# Side-chain replacements in an antibody Fv against ribosomal protein uS17

The target is bacterial small ribosomal subunit protein uS17: MRKTKQGVVVSNKMEKTVVVLVERKFPHPFYGKIVSAKTKFKAHDEKNECQIGDVVEISETRPISRDKRWRITKIMGKTVIKKQHLPKTTKKEESGDSATK

The starting binder is an antibody Fv: VH: QVQLVQSGAEVKKPGSSVKVSCKASGGDFKRLDEHWVRQAPGQGLEYLGYINPRNGKANYNEKFKGRVTITADKSTSTAYMELSSLRSEDTAVYYCAREQRGYLGPDEDYWGQGTMVTVSS VL: DVVMTQSPLSLPVTLGQPASISCRSSQSLQNIFGLTYLYWFQQRPGQSPRRLIYKVSNRDSGVPDRFSGSGSGTDFTLKISRVEAEDVGVYYCMQAFYRLWTFGQGTKLEIK

Backbone model:
């Protein structure tokens, strides 16, 4: 029922709201090679504690909002050092240029 | 673009307190954590703690817990570090720093000029 | 708590020769997206610290090409390809993976 995603905070200008960039990888339907897509989600940050560059987990909130609301459930850089996932070197440099405001 | 200006040098007696200010100009005061670092003469850099100005919550190096208090005043764009129960080993230059980490762009770090605090009898 | 360990703590170097400073973290400084929060600072005699390198290998503006950073996970290196007289000072590694920063002990570079 509840979906979760992991991403990086790219904006925290709004009160109790952050923008989280989530990268999704999938095989190309025709060519089969792995491609990626990046999507920005607004997430609720009740305590205003997220900073740009934080790795976070977001959870889907109740669907009473037409825009599907997300909330911060973990700030992962504060609590756990995890093994890096496979896309670290090849995708990071290619995909971006995102010191956006 | 962000400039940090700290209050002037202070001479204090043991057992007293010192409160160093750090005023920010430019940028968005609330978006950047403020960090405090000190350096005793001839010694390395020592981290004190930080404050999140968006929610007013501070966290401290455990070595200084109970003696250091960091606060922020959003209306004046000024943060403060107060160190109590001063001892001679607290003689140091105290720096404020503000940071914003970029995801794919450069990190932004801004440092104050330093404030000399001398603790002597 | 993260421990940052530098070696050597004292580094006498002949002008024009290379220098290498090691920094080891007690924990990985890399997040799940591959960003590594390891930083290098330089403090010249009588001056405030200044950042040289951010996120392992990225030179700050105005930092000469002779400075380079490398490493991964827990082991990091700052190299100076040809030491110049202006490079005298103390060099610090620093982690900012956590909000509470940790500095290494410092490496004093001197011209012998």
């Amino acid at each position: 029922m509840r979906k979760t995603k992991q991403g990086v905070v790219v904006s925290n200008k709004m009160e109790k709201t952050v923008v989280v960039l989530v990268e999704r990888k999938f095989p190309h339907p025709f060519y089969g090679k792995i491609v990626s897509a990046k999507t920005k989600f607004k997430a609720h940050d009740e305590k205003n504690e997220c900073q740009i560059g934080d790795v976070v987990e977001i959870s889907e909130t109740r669907p009473i909002s037409r825009d599907k609301r997300w909330r911060i459930t973990k700030i992962m850089g504060k609590t756990v050092i995890k093994k890096q996932h496979l896309p670290k070197t090849t995708k990071k440099e290619e995909s971006g240029d995102s010191a956006t405001k | 673009q962000v400039q940090l200006v700290q209050s002037g040098a202070e001479v204090k007696k043991p057992g007293s307190s010192v409160k160093v200010s750090c005023k920010a100009s430019g940028g968005d005061f609330k978006r950047l954590d403020e960090h405090w670092v000190r350096q005793a003469p001839g010694q390395g850099l020592e981290y004190l703690g930080y404050i999140n100005p968006r929610n007013g919550k501070a966290n401290y190096n455990e070595k200084f817990k109970g003696r250091v208090t960091i606060t922020a005043d959003k209306s004046t764009s000024t943060a403060y570090m107060e160190l109590s129960s001063l001892r001679s080993e607290d003689t140091a230059v105290y720096y404020c720093a503000r940071e914003q980490r970029g995801y794919l762009g450069p990190d932004e770090d801004y440092w104050g000029q330093g404030t000399m605090v001398t603790v002597s009898s | 708590d993260v421990v940052m360990t530098q070696s050597p703590l004292s580094l006498p170097v002949t002008l024009g020769q290379p220098a290498s400073i090691s920094c080891r973290s007690s924990q990985s400084l890399q997040n799940i997206f591959g960003l590594t929060y390891l930083y290098w600072f330089q403090q010249r005699p009588g001056q405030s610290p200044r950042r040289l390198i951010y996120k392992v290998s990225n030179r700050d503006s105005g930092v000469p090409d002779r400075f380079s950073g490398s490493g991964s996970g827990t082991d990091f290196t700052l190299k100076i390809s040809r030491v110049e007289a202006e490079d005298v000072g103390v060099y610090y590694c620093m982690q900012a993976f956590y909000r509470l920063w940790t500095f290494g002990q410092g490496t004093k570079l001197e011209i012998k």

Binder residues carry H: or L: for the heavy or light chain and are numbered sequentially along each; target residues have no prefix. All structures and outcomes here are predictions from a structural model, plausible but untested by experiment.

The site has a strand face and a polar rim of loops. On the strands, CDR-L1 lies over Gln6, Gly7 and Val55, while H:Tyr103 covers Val8 and Leu21. At the rim, CDR-H2 hydrogen-bonds to the backbone around Met14 and Asn48. CDR-L3 reaches Gln51, Asp54 and Gly77. Each design is made from, and compared with, the best so far, which we call the baseline.

## L:Gly34→Asn and L:Tyr37→Phe

The variant with L:Gly34→Asn and L:Tyr37→Phe seems, in the model, to bind about as strongly as the baseline. Position L:34 makes no steady contact either way. Phenylalanine lacks the hydroxyl that bonds to the Gly53 backbone, but the Fv shifts and gains salt bridges from H:Lys30 to Glu15 and H:Lys57 to Glu49, which may compensate. Neither replacement is kept.

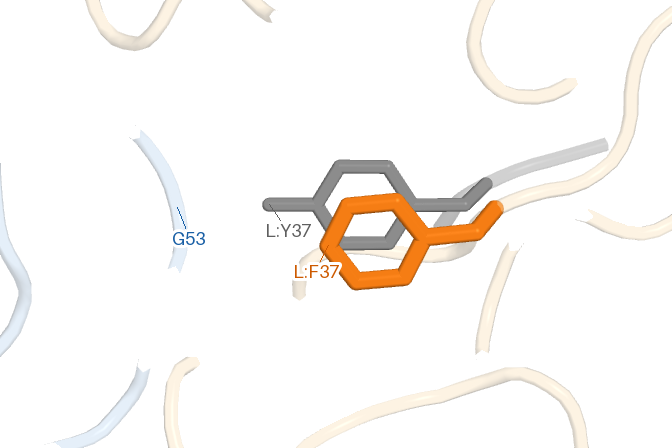
L:Tyr37→Phe beside Gly53, with the old binder overlaid on the new pose, the old side chain gray, the new one orange and the target blue. Only one of the repeated predictions is pictured each time, with dashes for its possible hydrogen bonds; some don't hold up in repeat predictions, and the text doesn't count them.

## H:Leu104→Asp and L:Arg99→Tyr

When it comes to H:Leu104→Asp with L:Arg99→Tyr, predicted binding stays where it was. The arginine bonds to the Glu49 backbone, lies against Gln51 and pairs with Asp54; tyrosine, in a shifted pose, trades these for packing against Gly77 and Lys78. Position H:104 loses only a glancing contact with Lys38. The baseline stands.

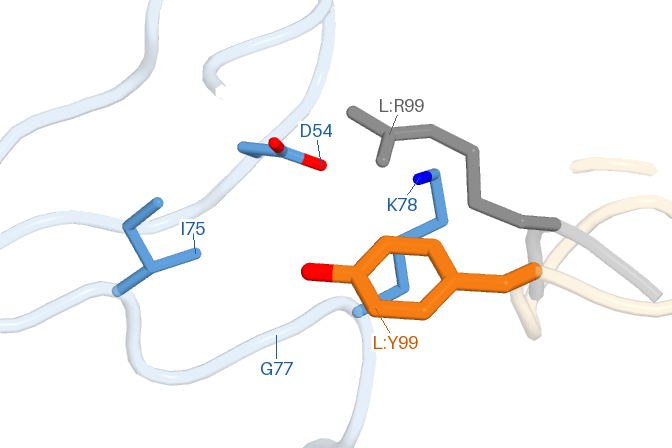
L:Arg99→Tyr with Asp54, Gly77 and Lys78, the old binder overlaid on the new pose.

## L:Tyr98→Phe

Next is L:Tyr98→Phe, and computed affinity is maintained. The ring eases away from Gly77 as the Fv moves, and H:Arg54 switches its hydrogen bond from the Asn48 side chain to its backbone. The hydroxyl appears dispensable here, but we stay with tyrosine.

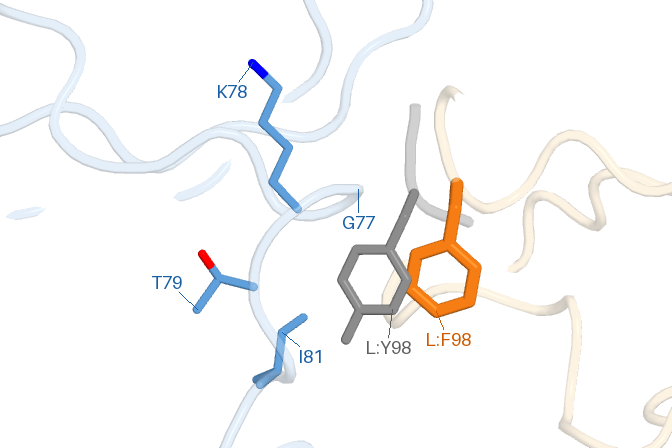
L:Tyr98→Phe beside Gly77, Lys78 and Thr79.

## H:Asp33→Arg and L:Ile32→Tyr

Put simply, H:Asp33→Arg with L:Ile32→Tyr is predicted to leave the binder sticking just as before. Despite the reversed charge, arginine still hydrogen-bonds to Gln51 and rests against it, which is reasonable since an amide can both donate and accept. The pose changes, and the bulkier tyrosine only grazes Gln6 and Val55, where isoleucine sits closely. Neither goes forward.

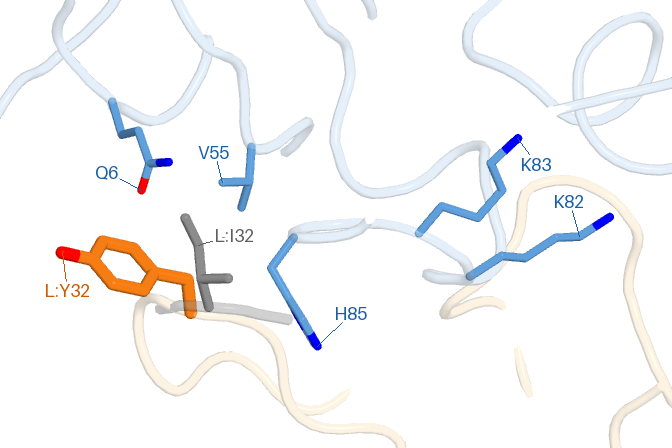
L:Ile32→Tyr with Gln6, Val55 and Lys82.

## H:Arg54→Lys

With H:Arg54→Lys, the complex is expected to form more readily. In CDR-H2, arginine bonds to Asn48 and the backbones of Met14 and Cys50. Lysine instead bonds to the backbones of Asn12 and Met14 and lies along Glu15 and Asn48; its compact ammonium group may fit these loop carbonyls better.

The Fv also resettles, so that H:Lys30 pairs with Glu15, H:Asn55 engages Asn48, and H:Lys57 escapes the like charge of Lys47. This becomes the baseline.

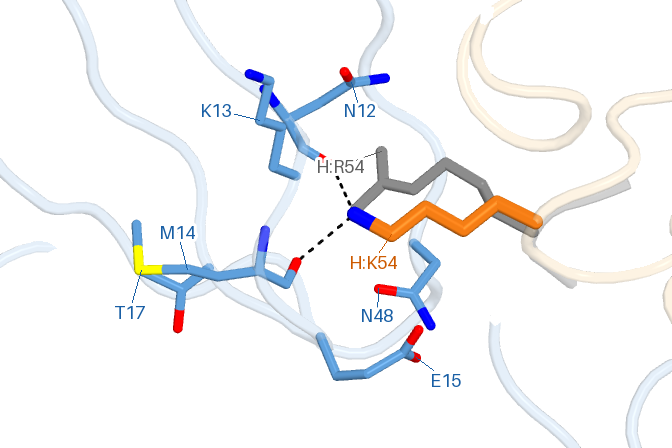
H:Arg54→Lys with Asn12, Met14, Glu15 and Asn48, the old binder overlaid on the new pose.

## L:Phe33→Gln

If the binder acquires L:Phe33→Gln, the modelled complex is less stable. Phenylalanine spreads over Gln6, Gly7 and Val55, whereas glutamine reaches only Val8, and a polar amide is probably a poor cover for this largely apolar surface. The accompanying shift also returns H:Lys57 to the vicinity of Lys47. The replacement is dropped.

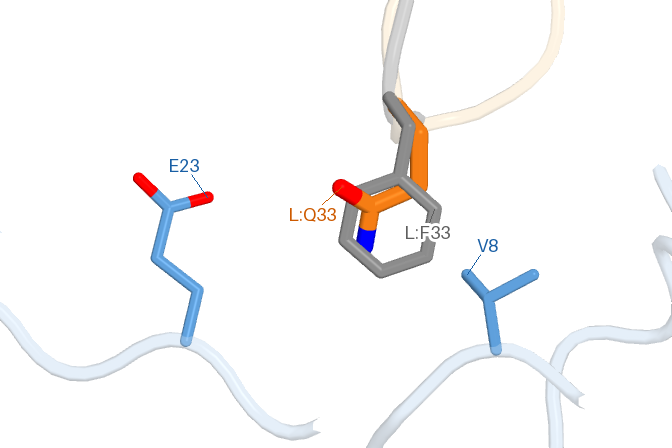
L:Phe33→Gln with Val8 and Glu23, the old binder overlaid on the new pose.

## L:Asn31→Val

The L:Asn31→Val variant appears, by prediction, to bind more strongly than the baseline. Asparagine only brushes Val55, while valine settles against it, a natural hydrophobic pairing. Its CDR-L1 neighbours rearrange too: L:Ile32 adds Gly7 and Val8, and L:Phe33 leaves Gln6, Gly7 and Val55 for Leu21. The gain plausibly comes from better coverage of the strand face. Valine joins H:Lys54 in the baseline.

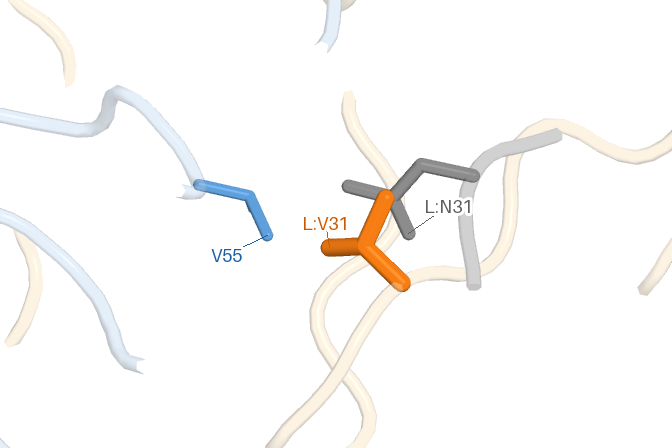
L:Asn31→Val beside Val55.

## L:Leu35→Phe

As for L:Leu35→Phe, predicted binding is unchanged. Leucine touches Val8, and the larger ring finds no steady partner. The loss may cost little because L:Ile32 and L:Phe33 also cover Val8. Leucine stays.

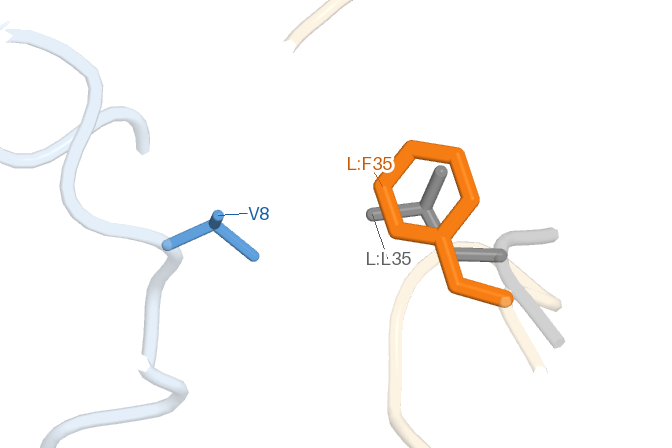
L:Leu35→Phe beside Val8.

## L:Tyr98→Ser

We come to L:Tyr98→Ser, where computed affinity holds level. Serine hardly reaches Gly77, L:Phe97 leaves Val55, and L:Arg99 loses its main-chain bond to Gly77. New heavy-chain contacts may balance this loosening of CDR-L3: H:Asn52 with Gln51, H:Arg101 with Gly53 and H:Leu104 with Val10. The baseline is unchanged.

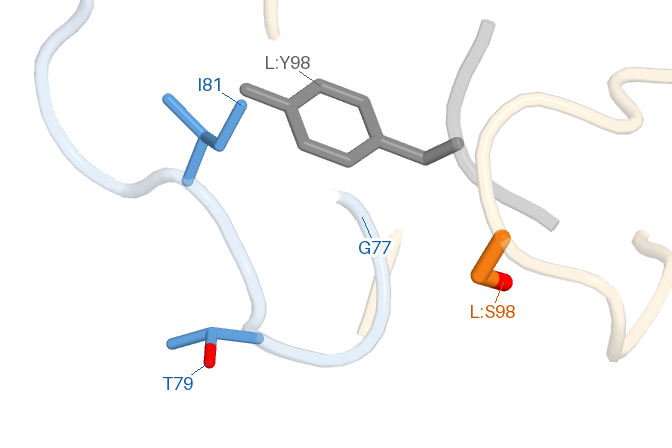
L:Tyr98→Ser with Gly77, Thr79 and Ile81.

## H:Arg31→Thr and L:Arg99→His

In short, with H:Arg31→Thr and L:Arg99→His the modelled binder holds on as tightly as before. Histidine gives up Glu49, Gln51 and the Asp54 salt bridge, but keeps the main-chain bond to Gly77 and leans on Lys78. In the altered pose, the H:31 backbone bonds to Gln51 instead of Asn12. Again the L:Arg99 salt bridge looks replaceable, at least in combination. The pair is not adopted.

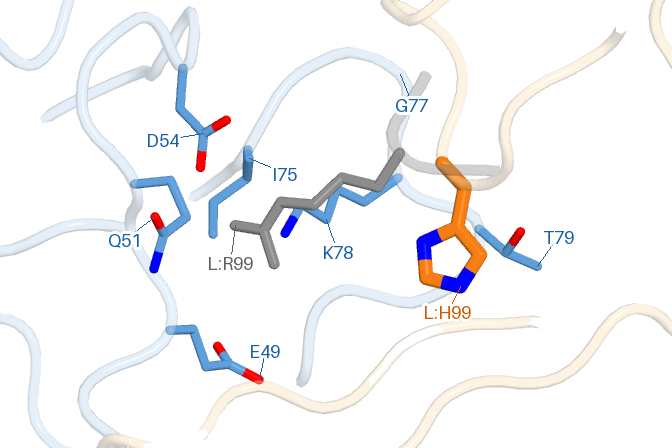
L:Arg99→His with Glu49, Gln51, Asp54, Gly77 and Lys78.

## L:Tyr37→Asn and L:Arg99→His

After L:Tyr37→Asn and L:Arg99→His, the complex is predicted to form far less readily, and the pair is discarded. The variant cannot be placed reliably on the target, so there are no new contacts to explain the result. In the baseline, L:Tyr37 lies against Gly53 and bonds to its backbone. Since L:Phe37 and L:His99 are each tolerated in other pairs, losing the ring is the natural suspect, though the damage may require both changes.

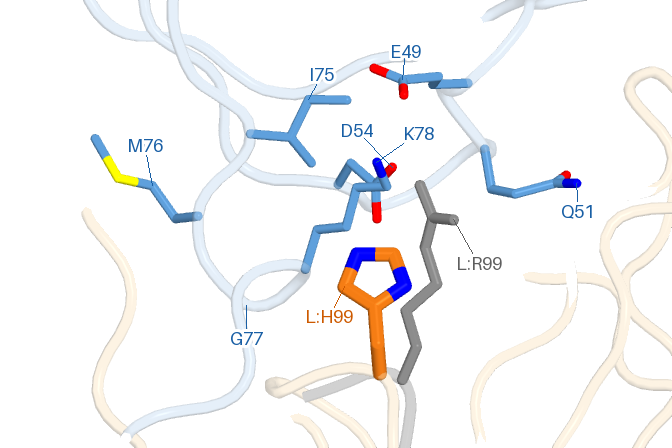
L:Arg99→His with Glu49, Gln51, Asp54 and Gly77, the variant overlaid on the earlier design's pose.

## L:Tyr98→Asp and L:Arg99→His

Should the binder take on L:Tyr98→Asp and L:Arg99→His, the complex is expected to be less stable. Both residues lose Gly77 as the Fv moves: aspartate merely skims Lys78, and histidine is left with a hydrogen bond to Asp54. Adding negative charge and removing positive charge near acidic Glu49 and Asp54 may be unfavorable, but the effects cannot be separated. Neither is kept.

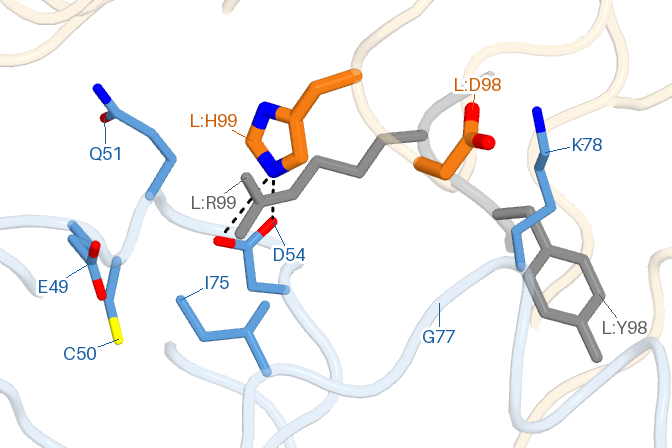
L:Tyr98→Asp and L:Arg99→His with Glu49, Asp54, Gly77 and Lys78.

## H:Arg31→Asn and L:Phe33→Met

The variant carrying H:Arg31→Asn and L:Phe33→Met seems, as modelled, to bind more strongly than the baseline. Methionine keeps the ring's contacts with Val8, Leu21 and Glu23, giving up Val22; unlike glutamine, it is hydrophobic as well as flexible.

In CDR-H1, the H:31 backbone retains its bond to Asn12 and adds Gln51, while H:Asp33 now bonds to Gln51 through its backbone instead of its side chain. H:Gln100 drifts from Ile52. Either replacement could account for the gain, and both enter the baseline.

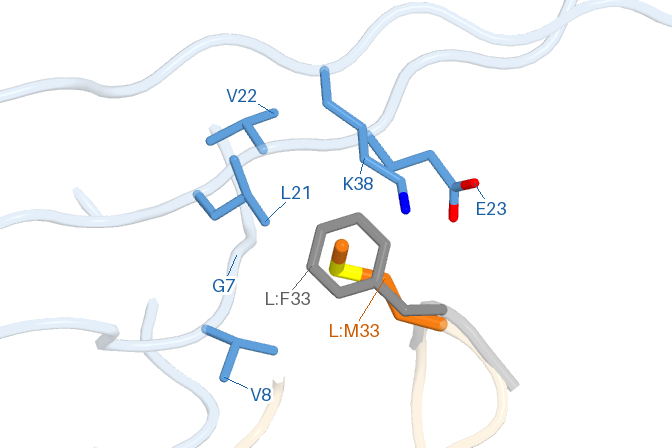
L:Phe33→Met with Val8, Leu21, Val22 and Glu23.

## L:Tyr98→Leu

Turning to L:Tyr98→Leu, predicted binding gets worse. Tyrosine now rests on Thr79 as well as Gly77, and leucine keeps only Gly77. The Fv repositions, L:Phe97 loses Met76, and the main-chain bond from L:Arg99 to Gly77 breaks, although H:Arg101 gains contacts at Ile52 and Gly53. Serine is tolerated in an earlier baseline, so the ring's value probably depends on context, perhaps on reaching Thr79. Tyrosine stays.

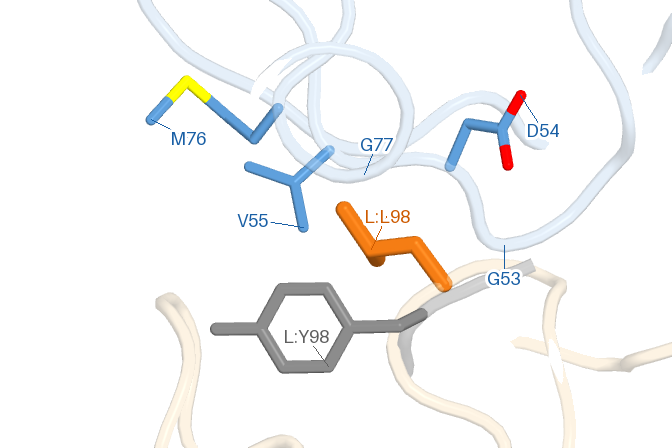
L:Tyr98→Leu with Val55, Met76 and Gly77, the old binder overlaid on the new pose.

## H:Asn52→Asp and L:Tyr98→Asn

Take H:Asn52→Asp with L:Tyr98→Asn: computed affinity falls sharply. H:Asn52 hydrogen-bonds to the Asn48 backbone. Aspartate cannot donate to a carbonyl, and it brings a negative charge near Glu49, making only marginal contact there. L:Asn98 keeps Gly77 but loses Thr79, and the displaced Fv sheds CDR-H1 backbone bonds to Asn12 and Gln51. Both replacements may contribute, and both are dropped.

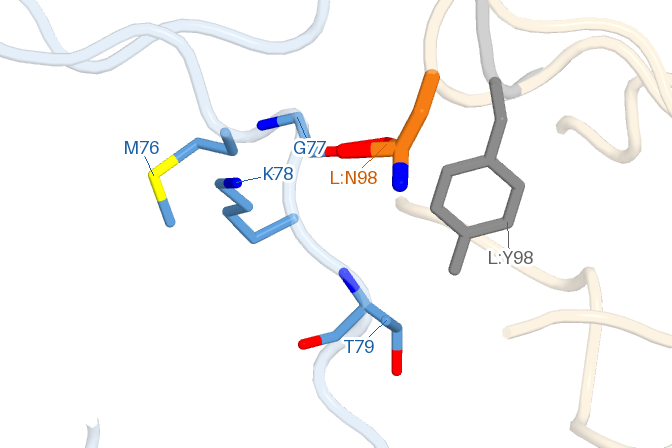
L:Tyr98→Asn with Met76, Gly77, Lys78 and Thr79.

## H:Lys54→Asn and L:Val31→Leu

Simply put, H:Lys54→Asn with L:Val31→Leu is predicted to make the binder stick less tightly. Asparagine still meets Asn48 but loses Glu15 and the backbone bonds to Asn12 and Met14, and in the new pose the CDR-H1 backbone releases Gln51. Leucine preserves the Val55 contact, so the shorter side chain at H:54 is the likelier cause, though it is not tested alone. The baseline stands.

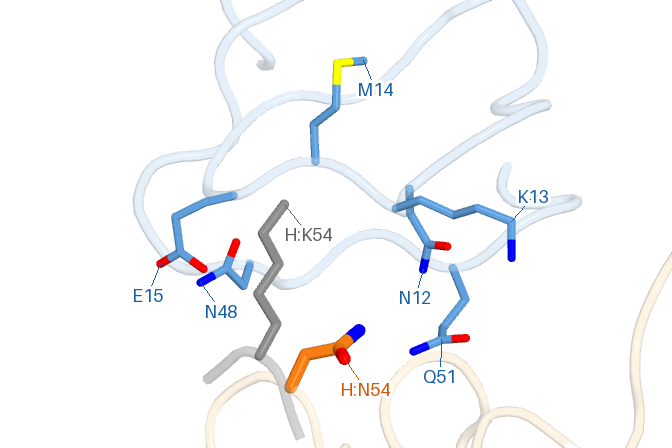
H:Lys54→Asn with Asn12, Met14, Glu15 and Asn48.

## H:Arg101→Val and L:Phe97→Glu

With H:Arg101→Val and L:Phe97→Glu, the modelled complex forms much less readily. In CDR-H3, arginine lies over Gly53 and forms a salt bridge with Asp54; valine just grazes Ile52. In CDR-L3, phenylalanine spans Val55, Met76 and Gly77, an apolar patch ill suited to glutamate, which scarcely reaches Gly77. L:Val31 also comes off Val55 as the Fv shifts. Losing charge pairing and hydrophobic cover together probably explains the size of the drop. Neither goes forward.

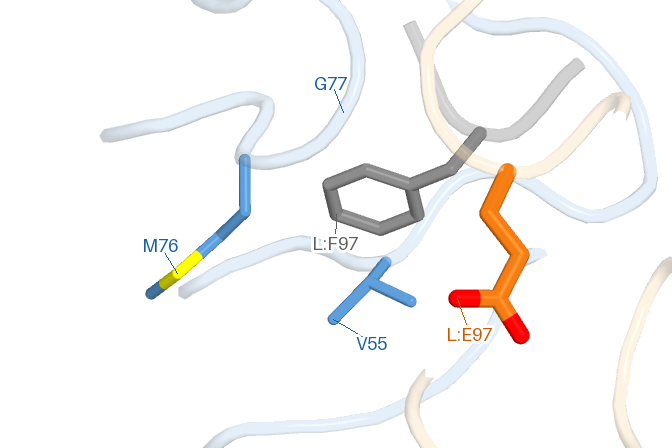
L:Phe97→Glu with Val55, Met76 and Gly77.

## H:Lys54→Ser and H:Gln100→Ile

Assuming the binder acquires H:Lys54→Ser and H:Gln100→Ile, the complex is predicted to be less stable. Serine falls short of Asn12, Met14 and Glu15 and retains only a faint contact with Asn48. Isoleucine forfeits an already marginal contact with Ile52. Lost reach at H:54 is again the simpler reading, with the same caution about paired changes. The pair is set aside.

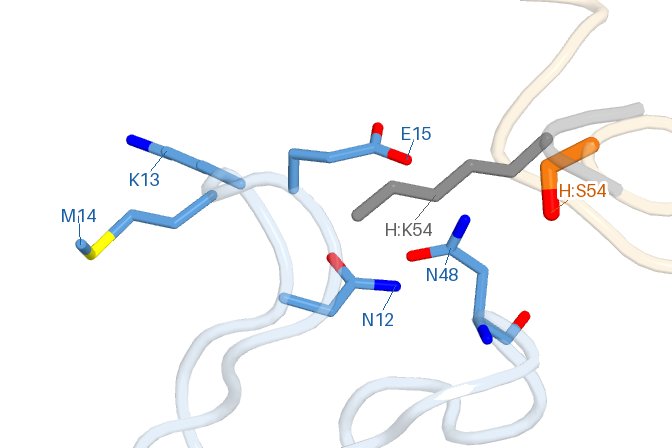
H:Lys54→Ser with Asn12, Met14, Glu15 and Asn48.

## The resulting design and what uS17 wants

The best design carries H:Arg31→Asn, H:Arg54→Lys, L:Asn31→Val and L:Phe33→Met. It is predicted to bind far better than the start, with moderate confidence in the modelled interface.

Its sequence is: VH: QVQLVQSGAEVKKPGSSVKVSCKASGGDFKNLDEHWVRQAPGQGLEYLGYINPKNGKANYNEKFKGRVTITADKSTSTAYMELSSLRSEDTAVYYCAREQRGYLGPDEDYWGQGTMVTVSS VL: DVVMTQSPLSLPVTLGQPASISCRSSQSLQVIMGLTYLYWFQQRPGQSPRRLIYKVSNRDSGVPDRFSGSGSGTDFTLKISRVEAEDVGVYYCMQAFYRLWTFGQGTKLEIK

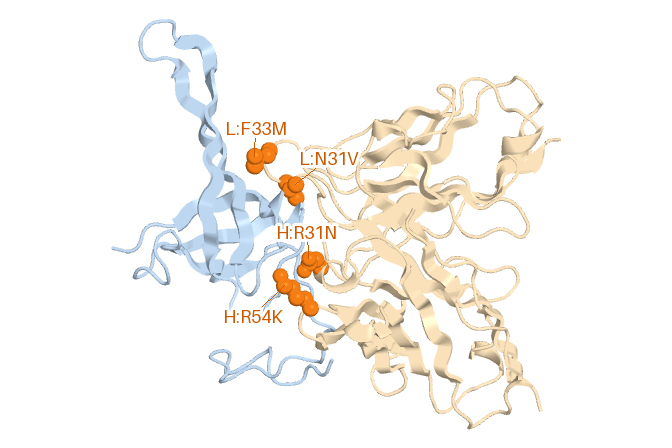
The whole final complex, with the target pale blue, the binder pale orange and the side chains that differ from the start as orange spheres.

On the strand face, the predictions favor hydrophobic cover: L:Val31 and L:Ile32 at Val55, methionine or phenylalanine at L:33 over Val8 and Leu21, and L:Phe97 against Val55 and Met76. At the rim they favor donors that reach the target backbone, most clearly H:Lys54 at Asn12 and Met14, supported by H:Asn52 and H:Asn55 around Asn48. Elsewhere, an aromatic ring at L:37 on Gly53, H:Arg101 paired with Asp54, and L:Tyr98 along Gly77 and Thr79 look worth preserving. Positions L:35 and L:99 appear more forgiving, though the latter depends on what changes with it.

The predictions disfavor glutamine at L:33 and, in the final setting, leucine at L:98. Less directly, through paired replacements, they argue against short side chains at H:54 or H:101, asparagine at L:37, and new carboxylates at H:52, L:97 or L:98.